The starting design is an antibody Fv directed at the bacterial small ribosomal subunit protein uS19. All structures and binding effects described here are model predictions, not experimental findings.

Target: MNGTGQKKPIKTWARRADIQPEFVGHTFAVHNGSQFIPVFITENMVGHKLGEFSPTKKFRIHGGKLAKTEEK

Starting design: VH: QVKLVESGGGVVQPGRSLRLSCEASGFTSRGGGLHWVRQAPGKGLEWVAVIYLNANNTYYADSVKGRFTISRDNSKNTVFMQMDSLRAEDTAVYYCHRLEYKSGEHFYYWGQGTLVTVSS VL: DIQMTQSPSTLSASVGDRVTITCRASQFIADMLAWYQQKPGKAPKLLIYKASKLQSGVPSRFSGSGSETHFTLTISSLQPDDVATYYCQESYSGPQTFGQGTKVEIK

Predicted structure:
Amino acid sequence: MNGTGQKKPIKTWARRADIQPEFVGHTFAVHNGSQFIPVFITENMVGHKLGEFSPTKKFRIHGGKLAKTEEK
Amino acid sequence: QVKLVESGGGVVQPGRSLRLSCEASGFTSRGGGLHWVRQAPGKGLEWVAVIYLNANNTYYADSVKGRFTISRDNSKNTVFMQMDSLRAEDTAVYYCHRLEYKSGEHFYYWGQGTLVTVSS
Amino acid sequence: DIQMTQSPSTLSASVGDRVTITCRASQFIADMLAWYQQKPGKAPKLLIYKASKLQSGVPSRFSGSGSETHFTLTISSLQPDDVATYYCQESYSGPQTFGQGTKVEIK
């Protein structure tokens, strides 16, 4: 168990940070310019930037069902 | 030399318990997840559970939630899956599976599997 | 939970044919999709990871494409050694959900 005593995502603005192997299994709340987007880190995300999974533009969120947010 | 070895499979009656083990050796990274994946005879692959080794959190498929529990020893080189209240539909080969990221690449590892048979 | 749907369930083709298998996710999974090959009595063998990256040692006739919710595995020229069952797997969420599989046979 981490030392925070909280189950909340770790807030960050560091969109350009490389996802490290030790991040796997944690959730980051990654700022997209207007809000924090929760990103659960999986193994295949290692080597990507955090911001790749917290977009600033509208896009699809569900396979056969579209749910989008756009913040300008 | 990276290796994953499952053990603990066997034949049991419905309602009984088994404990599976996955021994991991040769990994340079201690992070990531160790997953259990099963395959019933003649059926497809089904993800069962994971423990994330650095975050120490666990997740379970709905079909096993409340009956299966992942734990690990103090050395963190062995992961256990306690399987309680076993049912016929739990009959399967159980694989442990892990990904490792190193030198800019993802490496996928699977064990050979251990057979669990639940029958009267 | 993410649902992964493969099609077709079974595919029969001749040696040399181009074979395409599709996999659809019930929600966005970015490019976090892997393709596996499995032969009877063996553990699954990784072919493609991150939707389109070819695993080392896998023949170049295998390729993957797609993103978000729609993915394809292509075998450009089917060979006898390619007779197997193929699975897609998502790794976007904590669970790593598999498709139900596609059995490929030679006619």

Residues are numbered sequentially along each chain, without an antibody numbering scheme.

The Fv closes around a short helical segment of the target, Glu43 to Met45. Target Glu43 hydrogen-bonds to heavy-chain His35 and the Gly33 backbone, and target Asn44 to heavy-chain Tyr108 and light-chain Ser91. On one side, CDR-H2 covers target Val24, Gly25, His26 and Phe40. On the other, CDR-H3 reaches target Val46 and Gly47, while the light chain meets Met45, His48, Phe53 and Phe59. This design is the first baseline.

## Design 1

Heavy-chain L99M/light-chain K50T is expected to be a stronger binder. In CDR-H3, Leu99 lies against target Glu43 and Asn44, whereas Met99 keeps only Glu43. In CDR-L2, the short Thr50 merely grazes target His48, giving up the lysine's hydrogen bond to it and its contact with Asn44. The pose shifts: light-chain Tyr92 gains a hydrogen bond to the target Phe53 backbone, light-chain Asp31 approaches the like-charged target Glu52, and bonds from heavy-chain His106 to target Glu43 and light-chain Ser91 to target Asn44 disappear. The gain may come from this reseating, but neither replacement can be credited alone. Both enter the baseline.

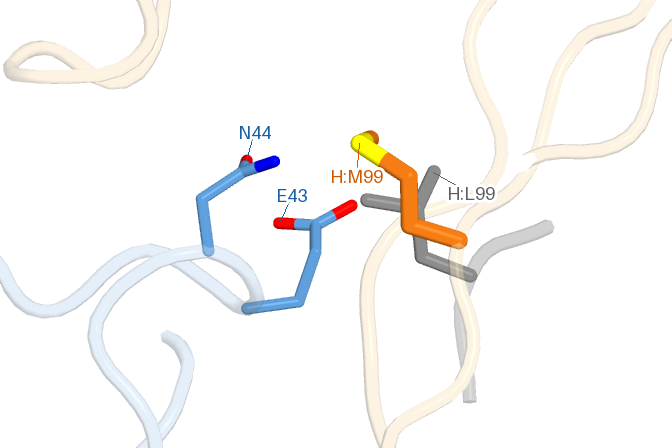
Heavy-chain L99M near target Glu43 and Asn44, with the old side chain gray, the new one orange and target residues blue. These views use one predicted model apiece and draw its polar contacts as dashes; the description keeps to bonds found in a majority of the models.

## Design 2

The calculation disfavors heavy-chain H106F/light-chain T50K. Phe106 in CDR-H3 still touches target Asn44 but cannot make histidine's hydrogen bond to the Val46 backbone. Lys50 recovers its bond to target His48, and new hydrogen bonds elsewhere do not rescue the design. Losing the polar ring at 106 may be the cost, although the returning lysine could also contribute. The baseline stands.

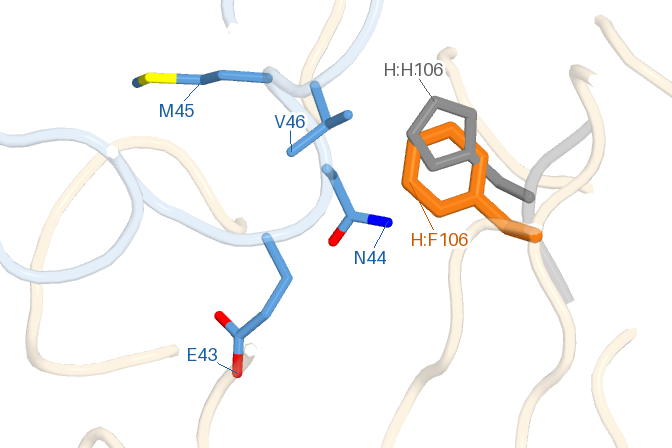
Heavy-chain H106F beside target Glu43, Asn44, Met45 and Val46.

## Design 3

Light-chain Y92K is predicted to be deleterious. Tyr92 in CDR-L3 rests against target Met45 and Phe53 and hydrogen-bonds to the Phe53 backbone; Lys92 only brushes Thr42. The pose moves, and light-chain Phe28 and Ala30 lose target Pro55 and Phe53, respectively. A flexible, charged side chain seems a poor substitute for tyrosine on this hydrophobic patch.

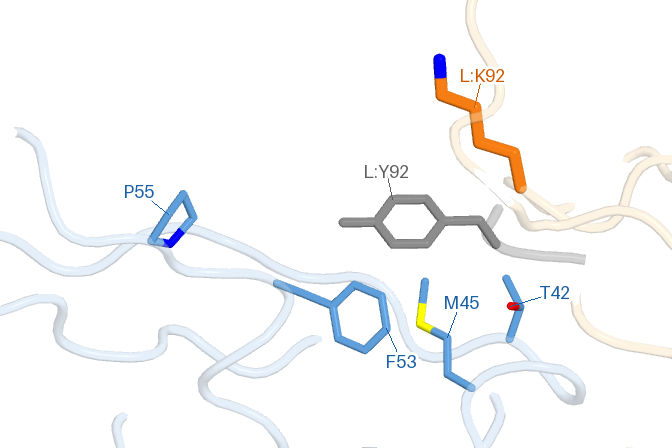
Light-chain Y92K with target Thr42, Met45, Phe53 and Pro55.

## Design 4

With light-chain S93T, the modelled interaction is essentially unchanged. Serine and threonine at this CDR-L3 position both skim target Phe40 and Thr42, so the extra methyl group appears to find little to engage. The baseline keeps serine.

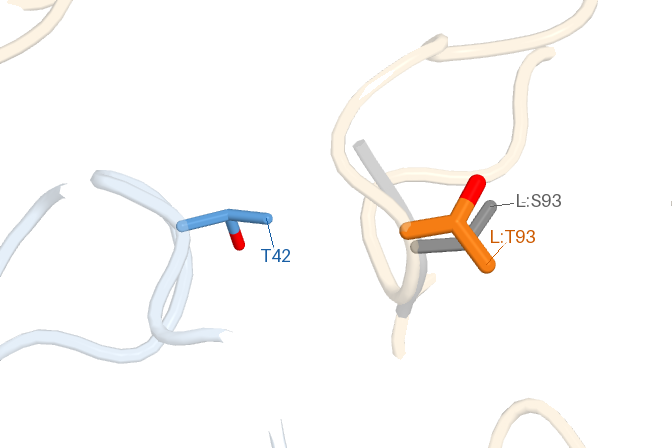
Light-chain S93T near target Thr42.

## Design 5

Light-chain Q96Y is a much poorer predicted binder. Gln96 in CDR-L3 hydrogen-bonds to target Asn44, while Tyr96 leans on Thr42 instead. In the shifted pose, light-chain Ser91 regains its bond to Asn44, but light-chain Tyr92 loses its bond to the target Phe53 backbone. The ring is probably too bulky for a site that suits a slim amide.

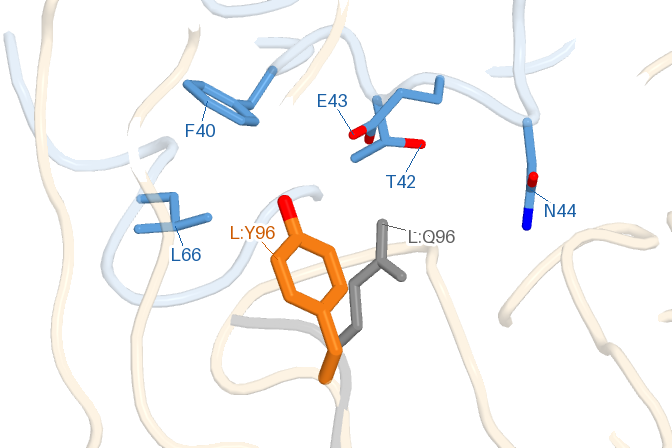
Light-chain Q96Y among target Phe40, Thr42, Glu43, Asn44 and Leu66.

## Design 6

Heavy-chain Y52V is predicted to be neutral. Tyr52 in CDR-H2 spans target Val24, Gly25 and Phe40; Val52 reaches only Val24, and heavy-chain Ala55 loses target His26. A small hydrophobic group apparently suffices here, despite the reduced coverage. With no gain, tyrosine stays.

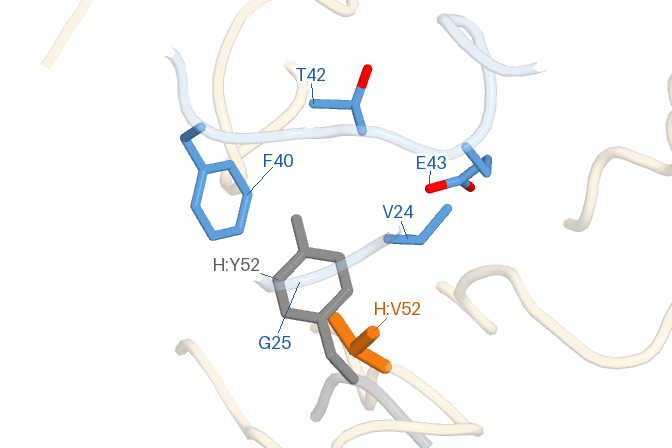
Heavy-chain Y52V facing target Val24, Gly25, Phe40, Thr42 and Glu43.

## Design 7

The modelled interaction gets much weaker with light-chain S91Y. Ser91 in CDR-L3 sits against target Asn44, its backbone hydrogen-bonded to Thr42. The variant cannot be placed reliably, so its contacts are unknown, but a large ring plausibly has no room this close to the target.

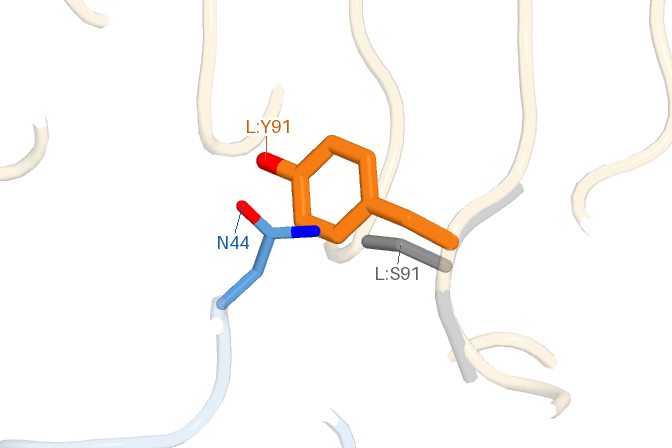
Light-chain S91Y next to target Asn44.

## Design 8

Heavy-chain Y52S/Y101L is strongly disfavored by the calculation. It removes the rings covering target Val24, Gly25 and Phe40 from CDR-H2 and target Val46 and Gly47 from CDR-H3, and no dependable pose results. Serine may be too small and polar at 52, or leucine may not match a flat ring against the glycine; the pair does not separate these possibilities.

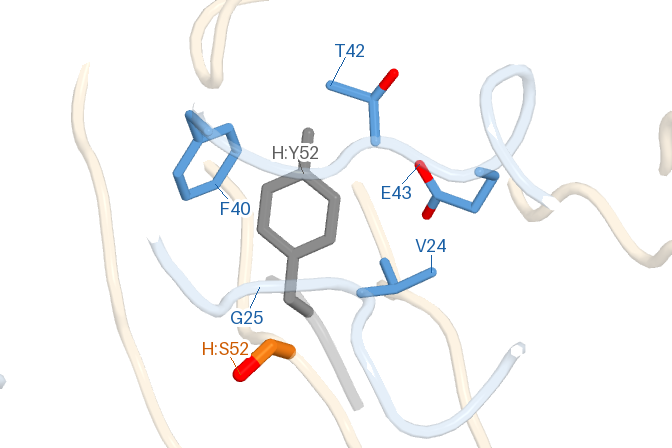
Heavy-chain Y52S with target Val24, Gly25, Phe40, Thr42 and Glu43.

## Design 9

Heavy-chain N57V/light-chain F28Y is expected to be a far weaker binder. Valine cannot reproduce the hydrogen bond from Asn57 in CDR-H2 to the target Gly25 backbone. Tyrosine adds a hydroxyl where Phe28 in CDR-L1 meets nonpolar target Phe53 and Pro55. Either could be responsible, and the pose is too uncertain to tell.

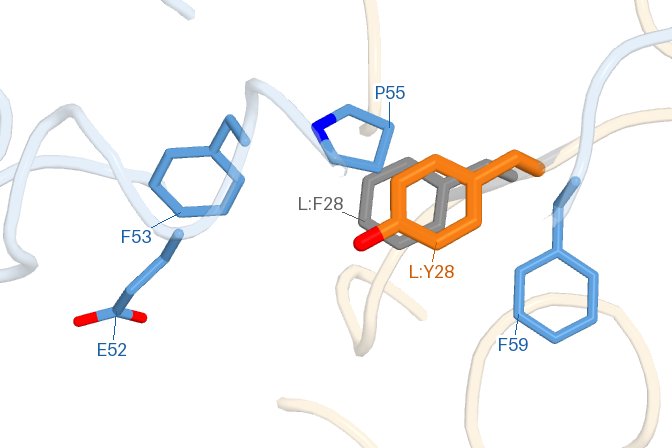
Light-chain F28Y, laid onto the baseline pose, near target Glu52, Phe53, Pro55 and Phe59.

## Design 10

Heavy-chain Y101E/light-chain Q96Y is predicted to be highly deleterious. Glutamate puts a charge where Tyr101 covers target Val46 and Gly47, and Tyr96 again displaces the glutamine that bonds to target Asn44. No credible complex emerges. Since Q96Y alone carries a large penalty, little can be concluded about the glutamate.

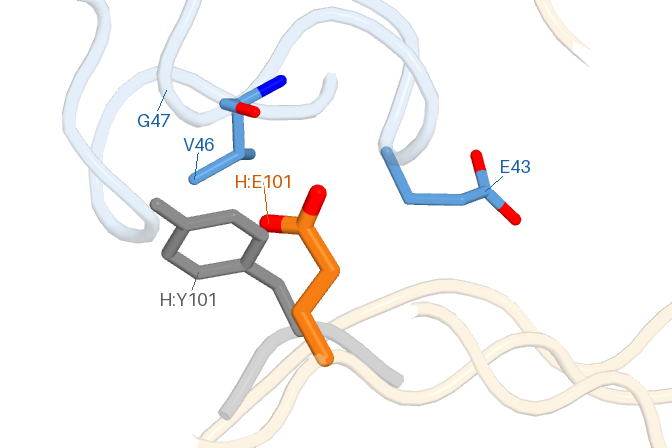
Heavy-chain Y101E, laid onto the baseline pose, with target Glu43, Val46 and Gly47.

## Design 11

Light-chain Y92L gives a much poorer predicted binder. Leu92 keeps contact with target Met45 and Phe53 but lacks the hydrogen bond to the Phe53 backbone, while heavy-chain Met99 picks up target Asn44. Together with Y92K, this suggests that the site needs tyrosine's ring, its hydroxyl or both. The contacts do not explain why leucine fares worse than lysine.

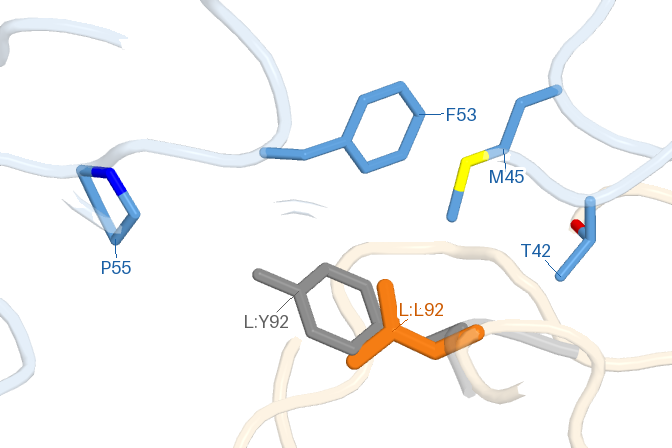
Light-chain Y92L against target Thr42, Met45, Phe53 and Pro55.

## Design 12

For heavy-chain M99K/light-chain M32I, the modelled interaction gets weaker. The Fv adopts a different pose. Position 99 leaves target Glu43 for Pro21 and Glu22, forming a salt bridge with the latter. Position 32 in CDR-L1 exchanges target Asn44, Met45, His48 and Phe53 for Phe23 and His26. The salt bridge apparently does not compensate for the original fit, though which replacement drives the move is unresolved.

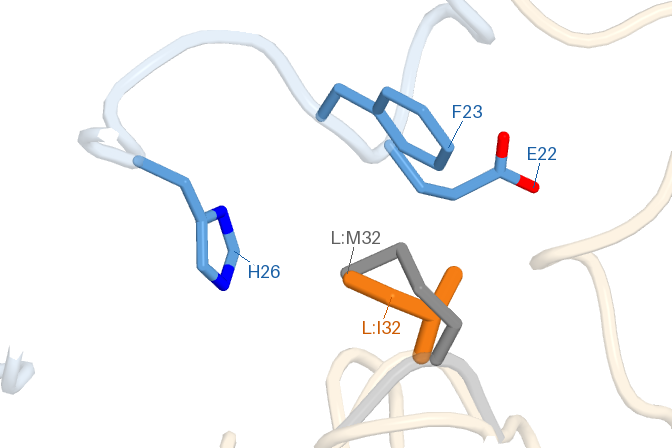
Light-chain M32I, with the old binder laid onto the new pose, near target Glu22, Phe23 and His26.

## Design 13

Heavy-chain N56Y leaves predicted binding about the same. Asn56 in CDR-H2 has no persistent target contact, and Tyr56 just reaches Asn2. Heavy-chain Met99 gains target Asn44 while heavy-chain Ala55 loses target His26. The position appears peripheral, and the replacement is not retained.

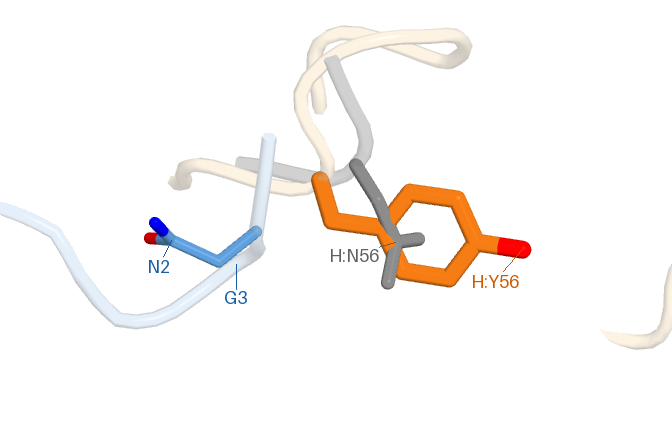
Heavy-chain N56Y near target Asn2 and Gly3.

## Design 14

Heavy-chain N56Y/light-chain M32I is expected to be a weaker binder. Tyr56 stays clear of the target, Ile32 touches the same target Asn44, Met45, His48 and Phe53 as methionine, and light-chain Asp31 gains a hydrogen bond to His48. Because N56Y alone is neutral, M32I is the likely cause. The contacts show no loss, but branched isoleucine may fit this surface less closely than flexible methionine.

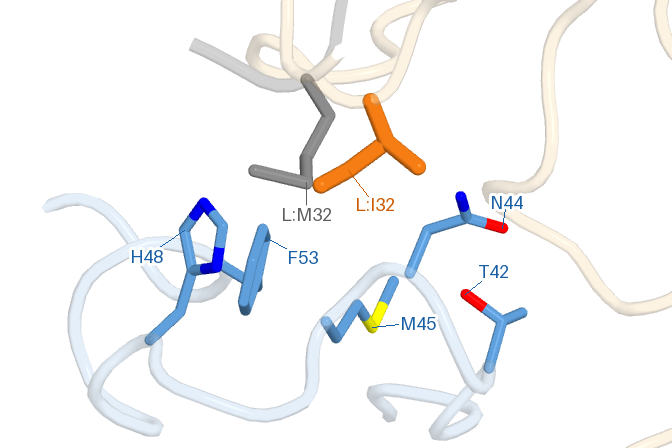
Light-chain M32I among target Thr42, Asn44, Met45, His48 and Phe53.

## Design 15

The calculation strongly disfavors light-chain M32I/G94A. Met32 is again removed from its site beside target Met45 and Phe53, and a methyl group is added in CDR-L3 where Gly94 lightly touches target Phe40 and Thr42. The complex has no reliable pose. Isoleucine probably contributes, while the effect of alanine alone is unknown.

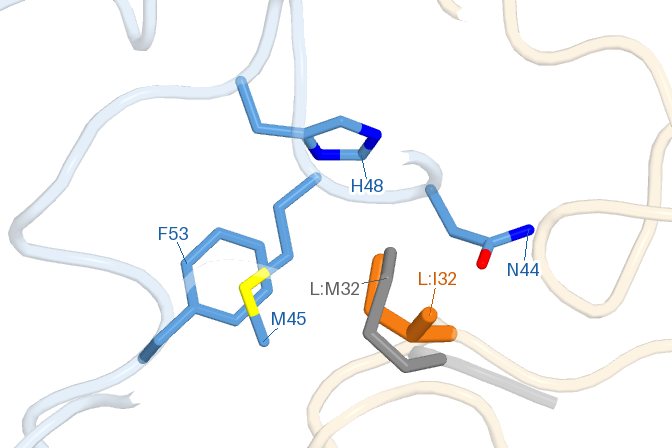
Light-chain M32I, laid onto the baseline pose, with target Asn44, Met45, His48 and Phe53.

## Design 16

Heavy-chain G33R/Y52H is a far poorer predicted binder. Gly33 in CDR-H1 lies at the edge of target Glu43, and Tyr52 covers target Val24, Gly25 and Phe40. Arginine might in principle pair with the glutamate, but the variant finds no convincing placement. Crowding at 33 or a more polar ring at 52 could each account for this.

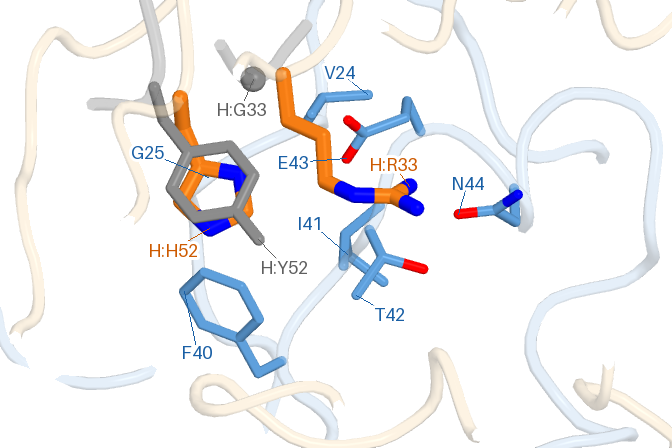
Heavy-chain G33R/Y52H, laid onto the baseline pose, with target Val24, Gly25 and Phe40 through Asn44.

## Design 17

Light-chain G94P is predicted to be beneficial. Where Gly94 only grazes target Phe40 and Thr42, Pro94 settles against Phe40. Proline rings often stack well on aromatic side chains, and this one may also stiffen CDR-L3. The replacement joins the baseline.

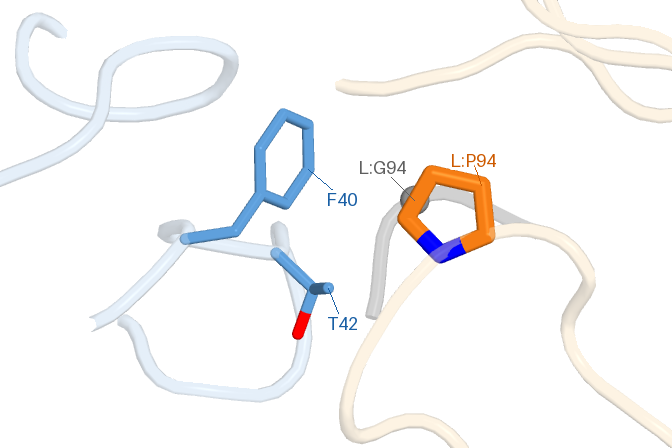
Light-chain G94P beside target Phe40 and Thr42.

## Resulting design

The best design combines heavy-chain L99M with light-chain K50T/G94P. It is expected to be a much stronger binder than the starting design, with moderate confidence in the modelled interface.

Final sequence: VH: QVKLVESGGGVVQPGRSLRLSCEASGFTSRGGGLHWVRQAPGKGLEWVAVIYLNANNTYYADSVKGRFTISRDNSKNTVFMQMDSLRAEDTAVYYCHRMEYKSGEHFYYWGQGTLVTVSS VL: DIQMTQSPSTLSASVGDRVTITCRASQFIADMLAWYQQKPGKAPKLLIYTASKLQSGVPSRFSGSGSETHFTLTISSLQPDDVATYYCQESYSPPQTFGQGTKVEIK

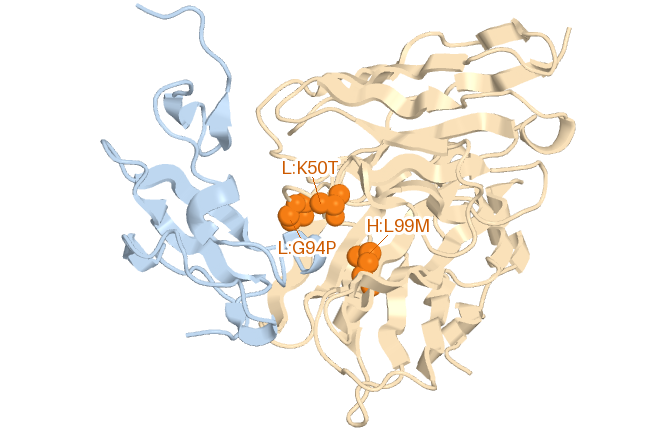
The whole final complex, with the target pale blue, the binder pale orange and side chains that differ from the start as orange spheres.

The predictions favor a close, polar fit around target Glu43 and Asn44. Heavy-chain His35, His106 and Tyr108 supply hydrogen bonds to this region, and the light chain does best with small Ser91 and slim Gln96. Heavy-chain Met99 and light-chain Thr50 are favored as a pair.

On either side, the predictions favor well-shaped hydrophobic contacts. Target Met45 and Phe53 are best served by tyrosine at light-chain 92 and methionine at light-chain 32, and target Phe40 by proline at light-chain 94. Light-chain Phe28 and heavy-chain Asn57 and Tyr101 also contact the target, but their individual importance is untested. Light-chain 93 and heavy-chain 56 tolerate the replacements tried, and heavy-chain 52 accepts valine.

The calculations argue against bulky rings at light-chain 91 and 96, against lysine or leucine at light-chain 92, and probably against isoleucine at light-chain 32. None of the designs that introduce a charge is favored, even when a salt bridge forms.